The target was a LysM domain-containing protein from Paenibacillus.

Target sequence: MSHTVRPGESLYLIAQMYHVDWRDIANANGIMSPYNIYPGQVLIIPGGGSPKGGTCHHHVVQKGESLHIIATYYGTTWQTLAAMNHIKNPDLINPGLLLKIPC

Starting minibinder: SNLYPISPANERAMQEIVEVLAPDLRQLGIAEAELLAFLRRLGRLGMDLEDADQDDVGAIFELFLEEYRRRAAQ

Predicted structure:
Amino acid sequence: MSHTVRPGESLYLIAQMYHVDWRDIANANGIMSPYNIYPGQVLIIPGGGSPKGGTCHHHVVQKGESLHIIATYYGTTWQTLAAMNHIKNPDLINPGLLLKIPC
Amino acid sequence: SNLYPISPANERAMQEIVEVLAPDLRQLGIAEAELLAFLRRLGRLGMDLEDADQDDVGAIFELFLEEYRRRAAQ
């Protein structure tokens, strides 16, 4: 399918509308950094975006929480959370960090 | 709290996120530097943005907007 860019739209916003990743739209249309798009430009919207799944919740790390505590609360493991969230040192998470929580 | 150096690849990912959201920031009257500073804080806390997907970027942007608006209201 295709989408004609409207004033004020970003590649990110258009990707949200079609439930795809903005990188997939960029690749399908030959758009590279800095990802400029222009009103009236016609974009090919690929139908095969990344699978949705694997994330059921988002959790903001609270004061006194560890990755173990958070993992236990959501019924998962700290290893799964670390891998899913690209955490290099699980002992060094701080309040305010946003975590993806698996289904 | 310990801080991580931000790798060149992570810096590039941060810049791409700012670039793709630049029109949205412009509509909201928010400088790109504000989002970049926020992303760098996340990176120093150990978050690797190289593999952030569409939903990850959305959640990060929502968190950024909550923090930005809270600070602007004070």
């Amino acid at each position: 399918m295709s989408h004609t860019v409207r004033p004020g739209e970003s590649l990110y916003l258009i990707a949200q509308m079609y439930h795809v990743d903005w990188r997939d739209i960029a690749n399908a249309n030959g758009i590279m950094s800095p990802y400029n798009i222009y009103p009236g430009q016609v974009l090919i919207i690929p139908g095969g975006g990344s699978p949705k799944g694997g994330t059921c919740h988002h959790h903001v790390v609270q004061k006194g929480e560890s990755l173990h505590i958070i993992a236990t609360y959501y019924g998962t493991t700290w290893q799964t959370l670390a891998a899913m969230n690209h955490i290099k040192n699980p002992d060094l998470i701080n309040p305010g960090l946003l975590l993806k929580i698996p289904c | 709290s310990n801080l991580y150096p931000i790798s060149p690849a992570n810096e590039r990912a941060m810049q791409e996120i700012v670039e793709v959201l630049a029109p949205d920031l412009r509509q909201l009257g928010i400088a790109e530097a504000e989002l970049l500073a926020f992303l760098r804080r996340l990176g120093r806390l150990g978050m690797d943005l190289e593999d952030a997907d569409q939903d990850d970027v959305g959640a990060i942007f929502e968190l950024f907007l909550e923090e930005y608006r809270r600070r602007a209201a004070q």

All structures and binding outcomes described here were computed, and none was measured.

## Variant 1: Q27R, D56E

The predicted effect of the binder edits Q27R and D56E was to leave binding about the same. Arg27 hydrogen-bonded to the backbone of target Gly8, where glutamine had simply rested. Glu56 lay against target His58 and Lys100 but lost the salt bridge that aspartate had made with the lysine. Gain and loss may have cancelled, and the starting design remained the baseline.

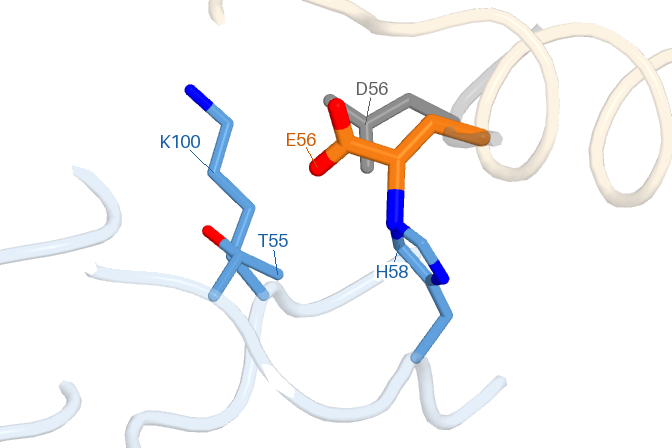
D56E beside target Thr55, His58 and Lys100, with the old side chain gray, the new one orange and target residues blue. In every panel, a dashed line is a polar contact in that particular model; only those that persist from model to model count as bonds in the text.

## Variant 2: Y4I

With Y4I, the baseline was roughly matched as a predicted binder. Tyr4, in the binder's N-terminal loop, had leaned on target Asn89 and Leu92, whereas isoleucine made no lasting contact. That packing apparently contributed little, and the edit was not kept.

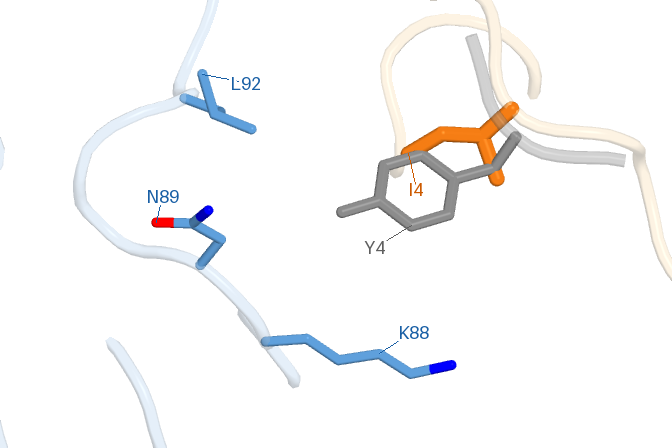
Y4I with target Lys88, Asn89 and Leu92.

## Variant 3: L63H

On this prediction, L63H made binding stronger. Leu63, in the binder's third helix, had only grazed target Gly96 and Leu98. Histidine sat against target Val60 and hydrogen-bonded to the Gly96 backbone, while binder Asp48 and Asp56 gained hydrogen bonds to target His86 and His58. A ring able both to pack and to satisfy a backbone polar group seemed to suit this edge of a strand. This became the baseline.

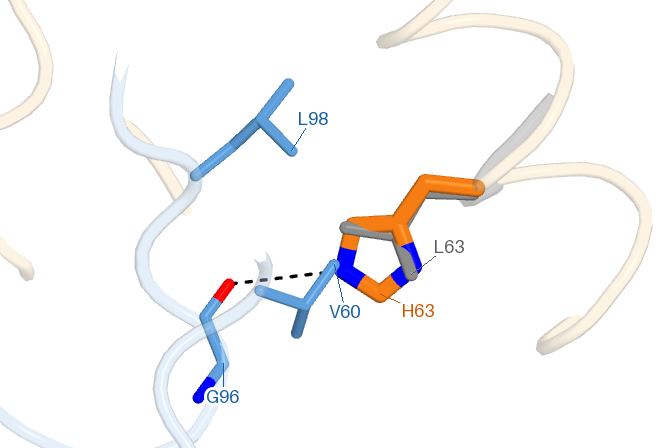
L63H with target Val60, Gly96 and Leu98.

## Variant 4: L45N

L45N was a regression from the baseline in predicted binding. Leu45, in the binder's second helix, had covered target Asn94, Gly96 and Leu97. Asparagine hydrogen-bonded to Asn94 but let go of the other two, and binder His63 lost its bond to Gly96. The polar contact was evidently a poor trade for broader nonpolar packing, so leucine stayed.

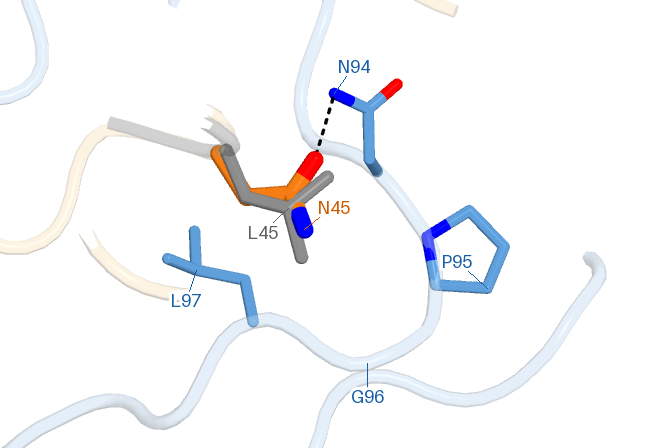
L45N with target Asn94, Pro95, Gly96 and Leu97.

## Variant 5: N2P, Y4P

N2P with Y4P came out as neutral for predicted affinity. Binder Asn2 had rested on target Leu92, and Tyr4 was by now only brushing target Asn89. Neither proline engaged the target, and binder Leu45 slipped off target Asn94. The N-terminal loop again looked dispensable, and the baseline stood.

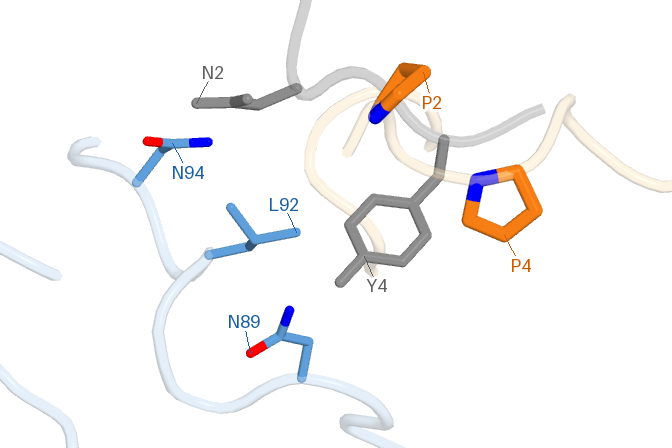
Y4P and N2P with target Asn89, Leu92 and Asn94.

## Variant 6: Q27M, L42A, L45A, A52L

The variant combining Q27M, L42A, L45A and A52L was predicted to bind less strongly. Met27 still met target Gly8, and Leu52 kept a backbone hydrogen bond to target Arg23. Both alanines, however, lost touch with the target around Gly96 and Leu97, and binder His63 no longer bonded to Gly96. Trimming the second helix was the likeliest cause, though it was not isolated. The edits were discarded.

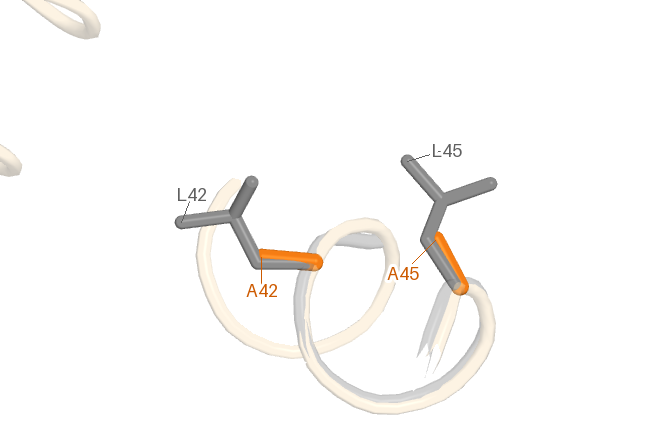
L45A and L42A, with the old binder laid onto the new pose and no target residue close enough to draw.

## Variant 7: E19F, L21F, L42E, L45F

The predicted effect of E19F, L21F, L42E and L45F was weaker binding. Phe19 stayed against target Pro34 without glutamate's hydrogen bond to Ser33, Phe21 still met target Tyr12, and Glu42 touched nothing consistently. Phe45 left leucine's site for target Leu98. New backbone hydrogen bonds formed to Leu98, but binder Asp48 lost its bond to target His86, and binder Gln54 its backbone bond to Tyr12. The larger ring may have forced this rearrangement. The baseline was retained.

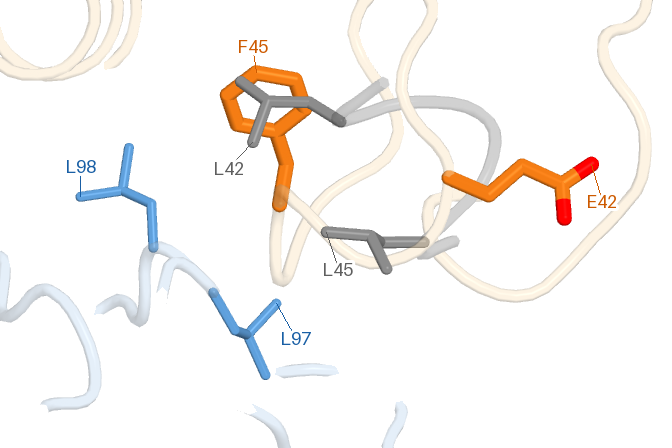
L45F and L42E with target Leu97 and Leu98, the old binder laid onto the new pose.

## Variant 8: L45A, L49F

Against L45A with L49F, the baseline remained the better predicted binder. Ala45 scarcely reached target Asn94 and Leu97, and binder position 49 stayed clear of the target with either side chain. A new contact between binder Asp51 and target His86 did not compensate. The result again suggested that position 45 needed more reach than a methyl group.

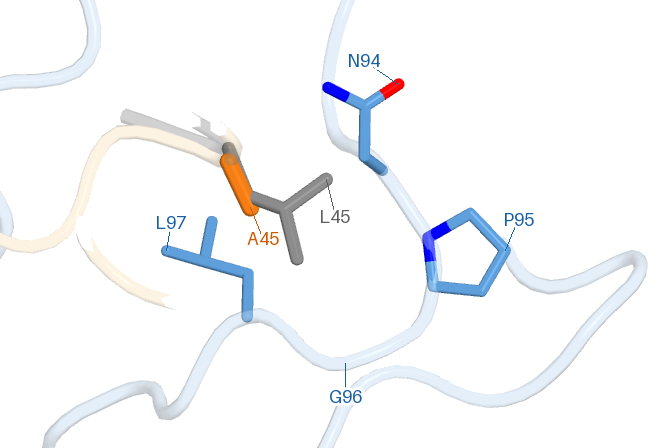
L45A with target Asn94, Pro95, Gly96 and Leu97.

## Variant 9: Q54I, D55N

On this prediction, Q54I with D55N made binding much weaker, and the binder could not be placed reliably. Gln54, in the third helix, had hydrogen-bonded to target Tyr12, Gln16, Asp21 and Trp22, while binder Asp55 only skimmed target His58. The edits removed both an amide side chain from that network and a negative charge next door. Either could have mattered, and neither edit was kept.

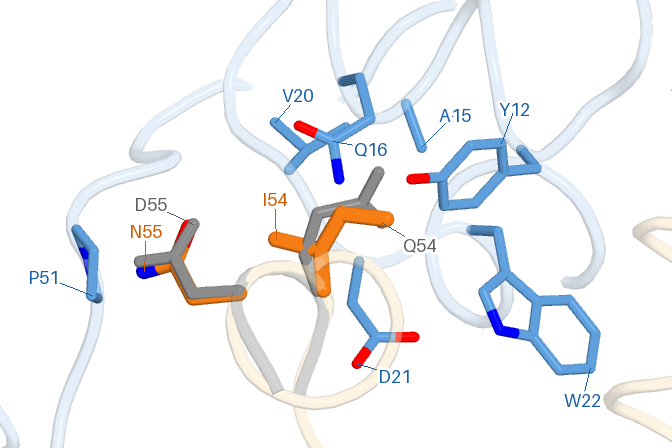
Q54I and D55N with target residues including Tyr12, Gln16, Asp21 and Trp22.

## Variant 10: Y4H, L21F, L45I, A59S

Y4H, L21F, L45I and A59S together were a large regression in predicted binding. Phe21 held on to target Tyr12, but His4 made no stable contact, Ile45 lost the target's Asn94–Leu97 patch, and Ser59 left target His58. The binder shifted and shed further contacts. Isoleucine branches close to the backbone and may have fitted poorly despite being nonpolar, although the other edits clouded that inference. The baseline stood.

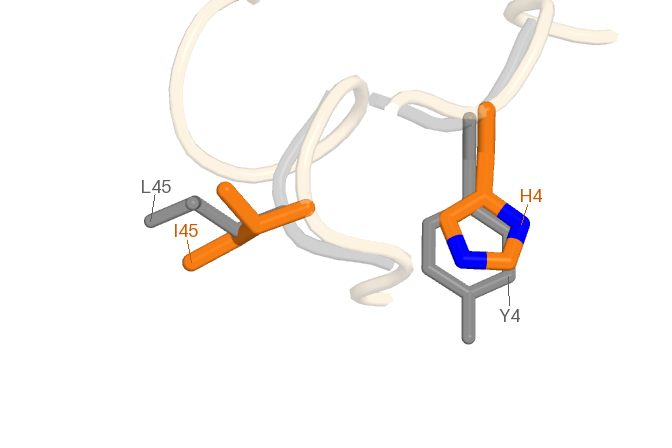
L45I and Y4H, with the old binder laid onto the new pose and no target residue near enough to show.

## Variant 11: L45M, F61W

L45M with F61W was predicted to enhance affinity. Met45 preserved the packing against target Asn94 and Leu97, plausibly because its flexible, unbranched chain could follow that surface. Trp61, in the third helix, just reached target Tyr12, which phenylalanine had not. Binder Glu16 gained a salt bridge to target Arg23, while backbone hydrogen bonds to Tyr12 disappeared. Neither edit could be credited alone, and both entered the baseline.

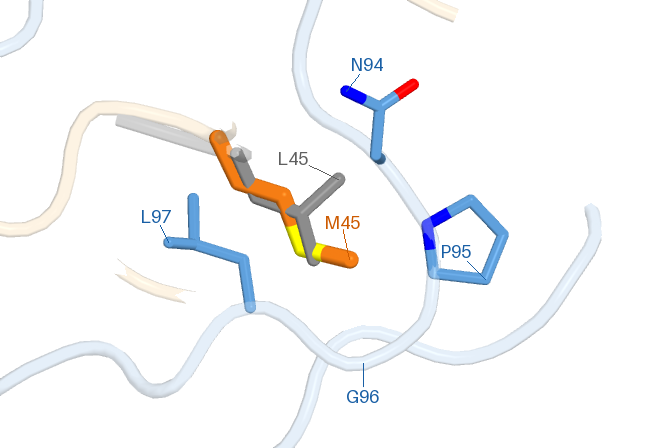
L45M with target Asn94, Pro95, Gly96 and Leu97.

## Variant 12: E16D, V20M, D24E, Q27R

The variant with E16D, V20M, D24E and Q27R, all in the first helix, was expected to bind more strongly. Asp16 gave up the salt bridge to target Arg23 but still lay against Trp22 and hydrogen-bonded to Tyr35. Met20 took over valine's hydrophobic site among target Leu11, Tyr12 and Trp22. The longer Glu24 kept the bond to target Ser10 and added packing against Ser10, Tyr12 and Leu13, while Arg27 had no regular partner.

Elsewhere, binder Trp61 settled against Tyr12 as Gln54 withdrew from it, and binder Asp56 formed a salt bridge with target Lys100. Fuller coverage around Tyr12 may have explained the gain. All four edits were carried forward.

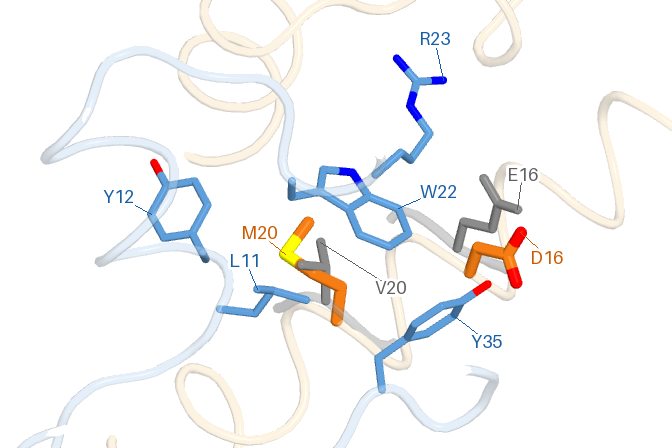
V20M and E16D with target Leu11, Tyr12, Trp22, Arg23 and Tyr35.

## Variant 13: D55N, D56K

The computed effect of D55N and D56K was far weaker binding, with no dependable model of the complex. Binder Asp55 had been close to target Lys52 and His58, and Asp56 had bonded to His58 and paired with Lys100. Removing both acids and adding a lysine probably turned attraction into repulsion at this basic patch. Both aspartates stayed.

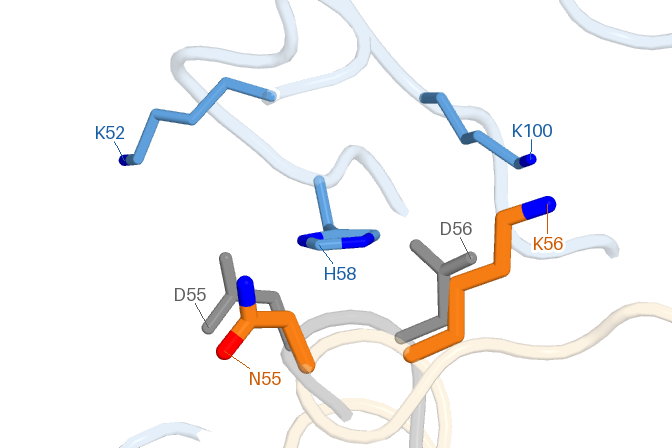
D56K and D55N with target Lys52, His58 and Lys100, the variant laid onto the earlier design's pose.

## Variant 14: E19L, Q54V

With E19L and Q54V, the baseline was outperformed as a predicted binder. Leu19 gave up the hydrogen bond to target Ser33 but kept a nonpolar contact with Pro34. Val54 lost glutamine's side-chain hydrogen bonds, yet nestled against target Ala15, Gln16, His19 and Val20, its backbone bonding to Gln16. Binder Asp55 now hydrogen-bonded to His19.

Glutamine was therefore not essential at 54, which raised the possibility that the earlier Q54I variant had suffered from its accompanying D55N or from isoleucine's extra bulk. The pair joined the baseline, with their separate contributions unknown.

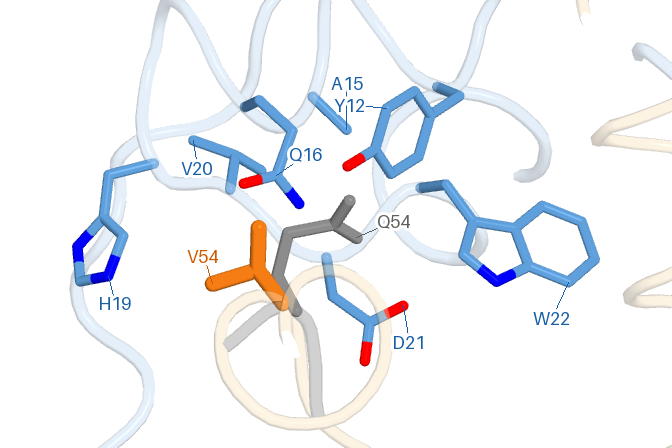
Q54V with target residues including Ala15, Gln16, His19 and Val20.

## Variant 15: Y4I, M20K, M47I, D51W

On this prediction, Y4I, M20K, M47I and D51W weakened binding greatly, leaving no credible pose. In the baseline, binder Tyr4 had bonded to the backbone of target Lys88, Met47 had rested on target Leu98, and Asp51 had grazed target Arg23. The chief suspect was Lys20, which would have put a charge among target Leu11, Tyr12 and Trp22, but it was not tested alone. None was kept.

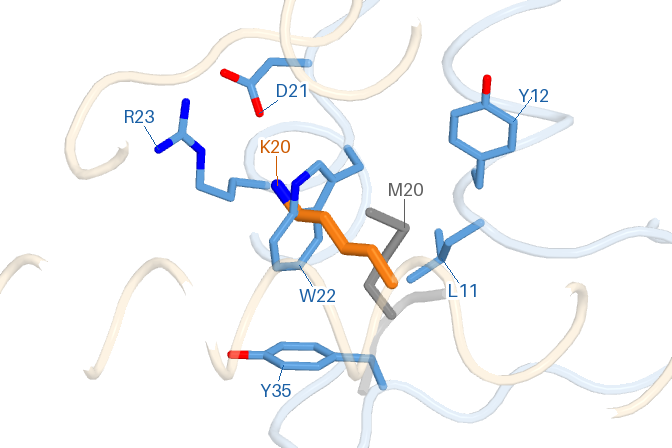
M20K with target residues including Leu11, Tyr12 and Trp22, the variant laid onto the earlier design's pose.

## Variant 16: L3M

L3M brought essentially no change in predicted binding. Binder Leu3 had hardly reached target Asn94, and methionine made no persistent contact. Binder Ser1 lost its hydrogen bond to Asn94, while His63 gained packing against target Gly96. The N-terminus seemed peripheral once more, and the baseline was unchanged.

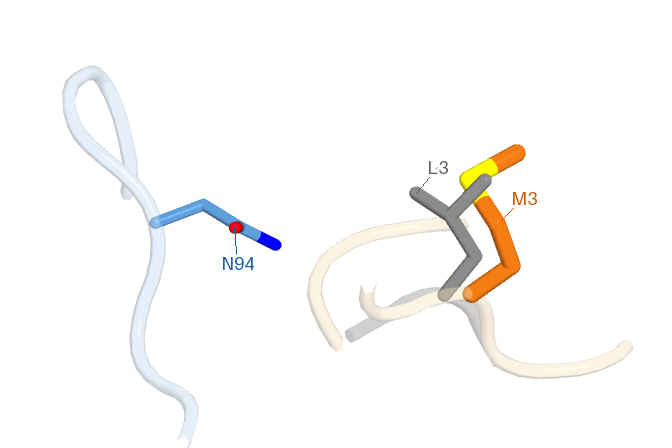
L3M with target Asn94.

## Variant 17: L19D, H63P

L19D with H63P was predicted to reduce affinity sharply. Asp19 hydrogen-bonded to target Ser33 and touched Pro34 and Tyr35. Pro63 retained only target Leu98, losing histidine's contact with Val60 and its bond to Gly96. The binder moved, and its Asp55 came away from target His19. Proline lacks a backbone NH and may have distorted the third helix, though Asp19 could have shared the blame. The pair was dropped.

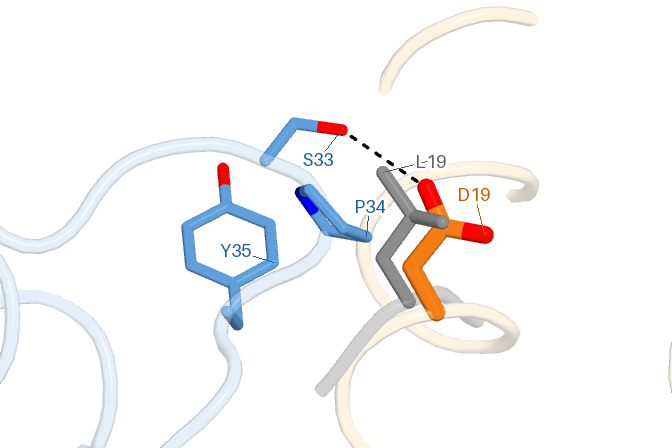
L19D with target Ser33, Pro34 and Tyr35.

## Variant 18: D16I

The D16I variant was predicted to bind far less strongly, and no trustworthy pose emerged. Binder Asp16, like glutamate before it, had lain against target Trp22 and hydrogen-bonded to Tyr35. Isoleucine could offer neither that bond nor a negative charge near target Arg23. As a single edit, it suggested that this aromatic site needed a polar partner, and aspartate was retained.

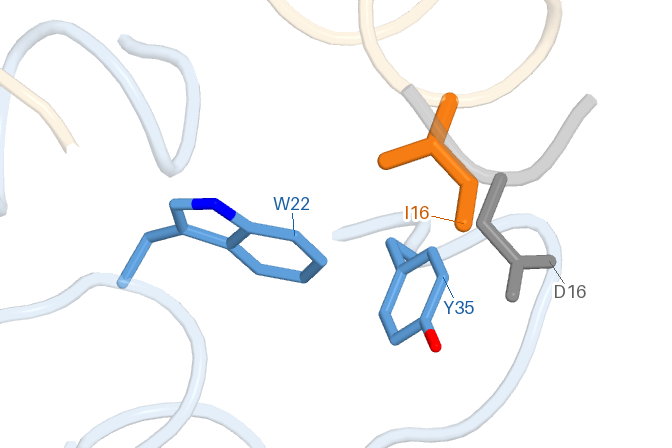
D16I with target Trp22 and Tyr35.

## Variant 19: D48N, L49R, V54A, D55S

The expected effect of D48N, L49R, V54A and D55S was much weaker binding, with the binder's position left uncertain. Binder Asp48 and Leu49 had made little or no contact, although Arg49 would have brought positive charge near target Arg23. Alanine would have left much of Val54's site empty, and serine removed the carboxylate that had engaged target His19. These losses were plausible causes but could not be separated. The baseline stood.

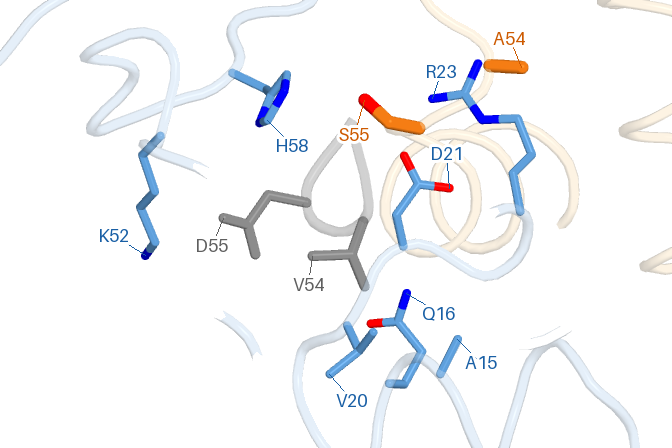
V54A and D55S with target residues including Ala15, Gln16, Val20 and His58, the variant laid onto the earlier design's pose.

## What the target wanted

The best design was variant 14, carrying E16D, E19L, V20M, D24E, Q27R, L45M, Q54V, F61W and L63H. It was predicted to bind far better than the start, with a confidently modelled interface.

Final sequence: SNLYPISPANERAMQDIVLMLAPELRRLGIAEAELLAFLRRLGRMGMDLEDADVDDVGAIWEHFLEEYRRRAAQ

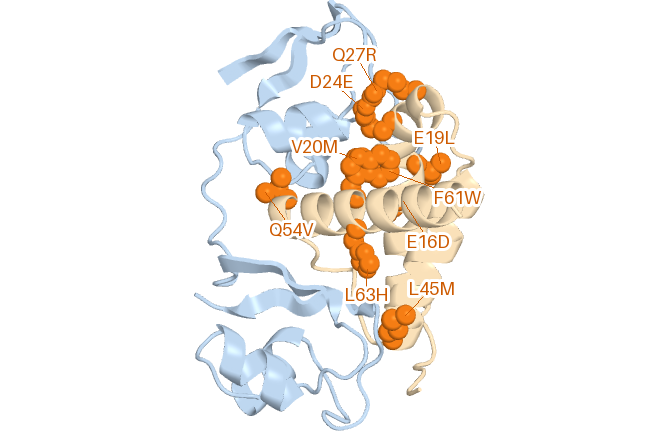
The final complex, with the target pale blue, the binder pale orange and side chains that differ from the start as orange spheres.

The predictions favored a binder that gripped two regions of the target. Around target Tyr12 and Trp22, they favored an acid at binder position 16 to bond with Tyr35, nonpolar side chains at 20, 21, 57 and 61, and glutamate at 24 reaching Ser10. Valine at 54 fitted beside the target's Ala15–Val20 stretch, and leucine at 19 beside Pro34.

In the other region, they favored methionine or leucine at binder 45 over target Asn94 and Leu97, and histidine at 63 against Val60 and the Gly96 backbone. Aspartates at binder 55 and 56 served target His19, His58 and Lys100. Every variant that replaced Asp55 fared much worse in the predictions, though always alongside other edits.

The predictions argued against isoleucine at binder 16 and asparagine at 45. Less directly, they disfavored alanine, isoleucine or phenylalanine at 45, lysine at 20 or 56, and proline at 63. Edits confined to the N-terminal loop made little predicted difference.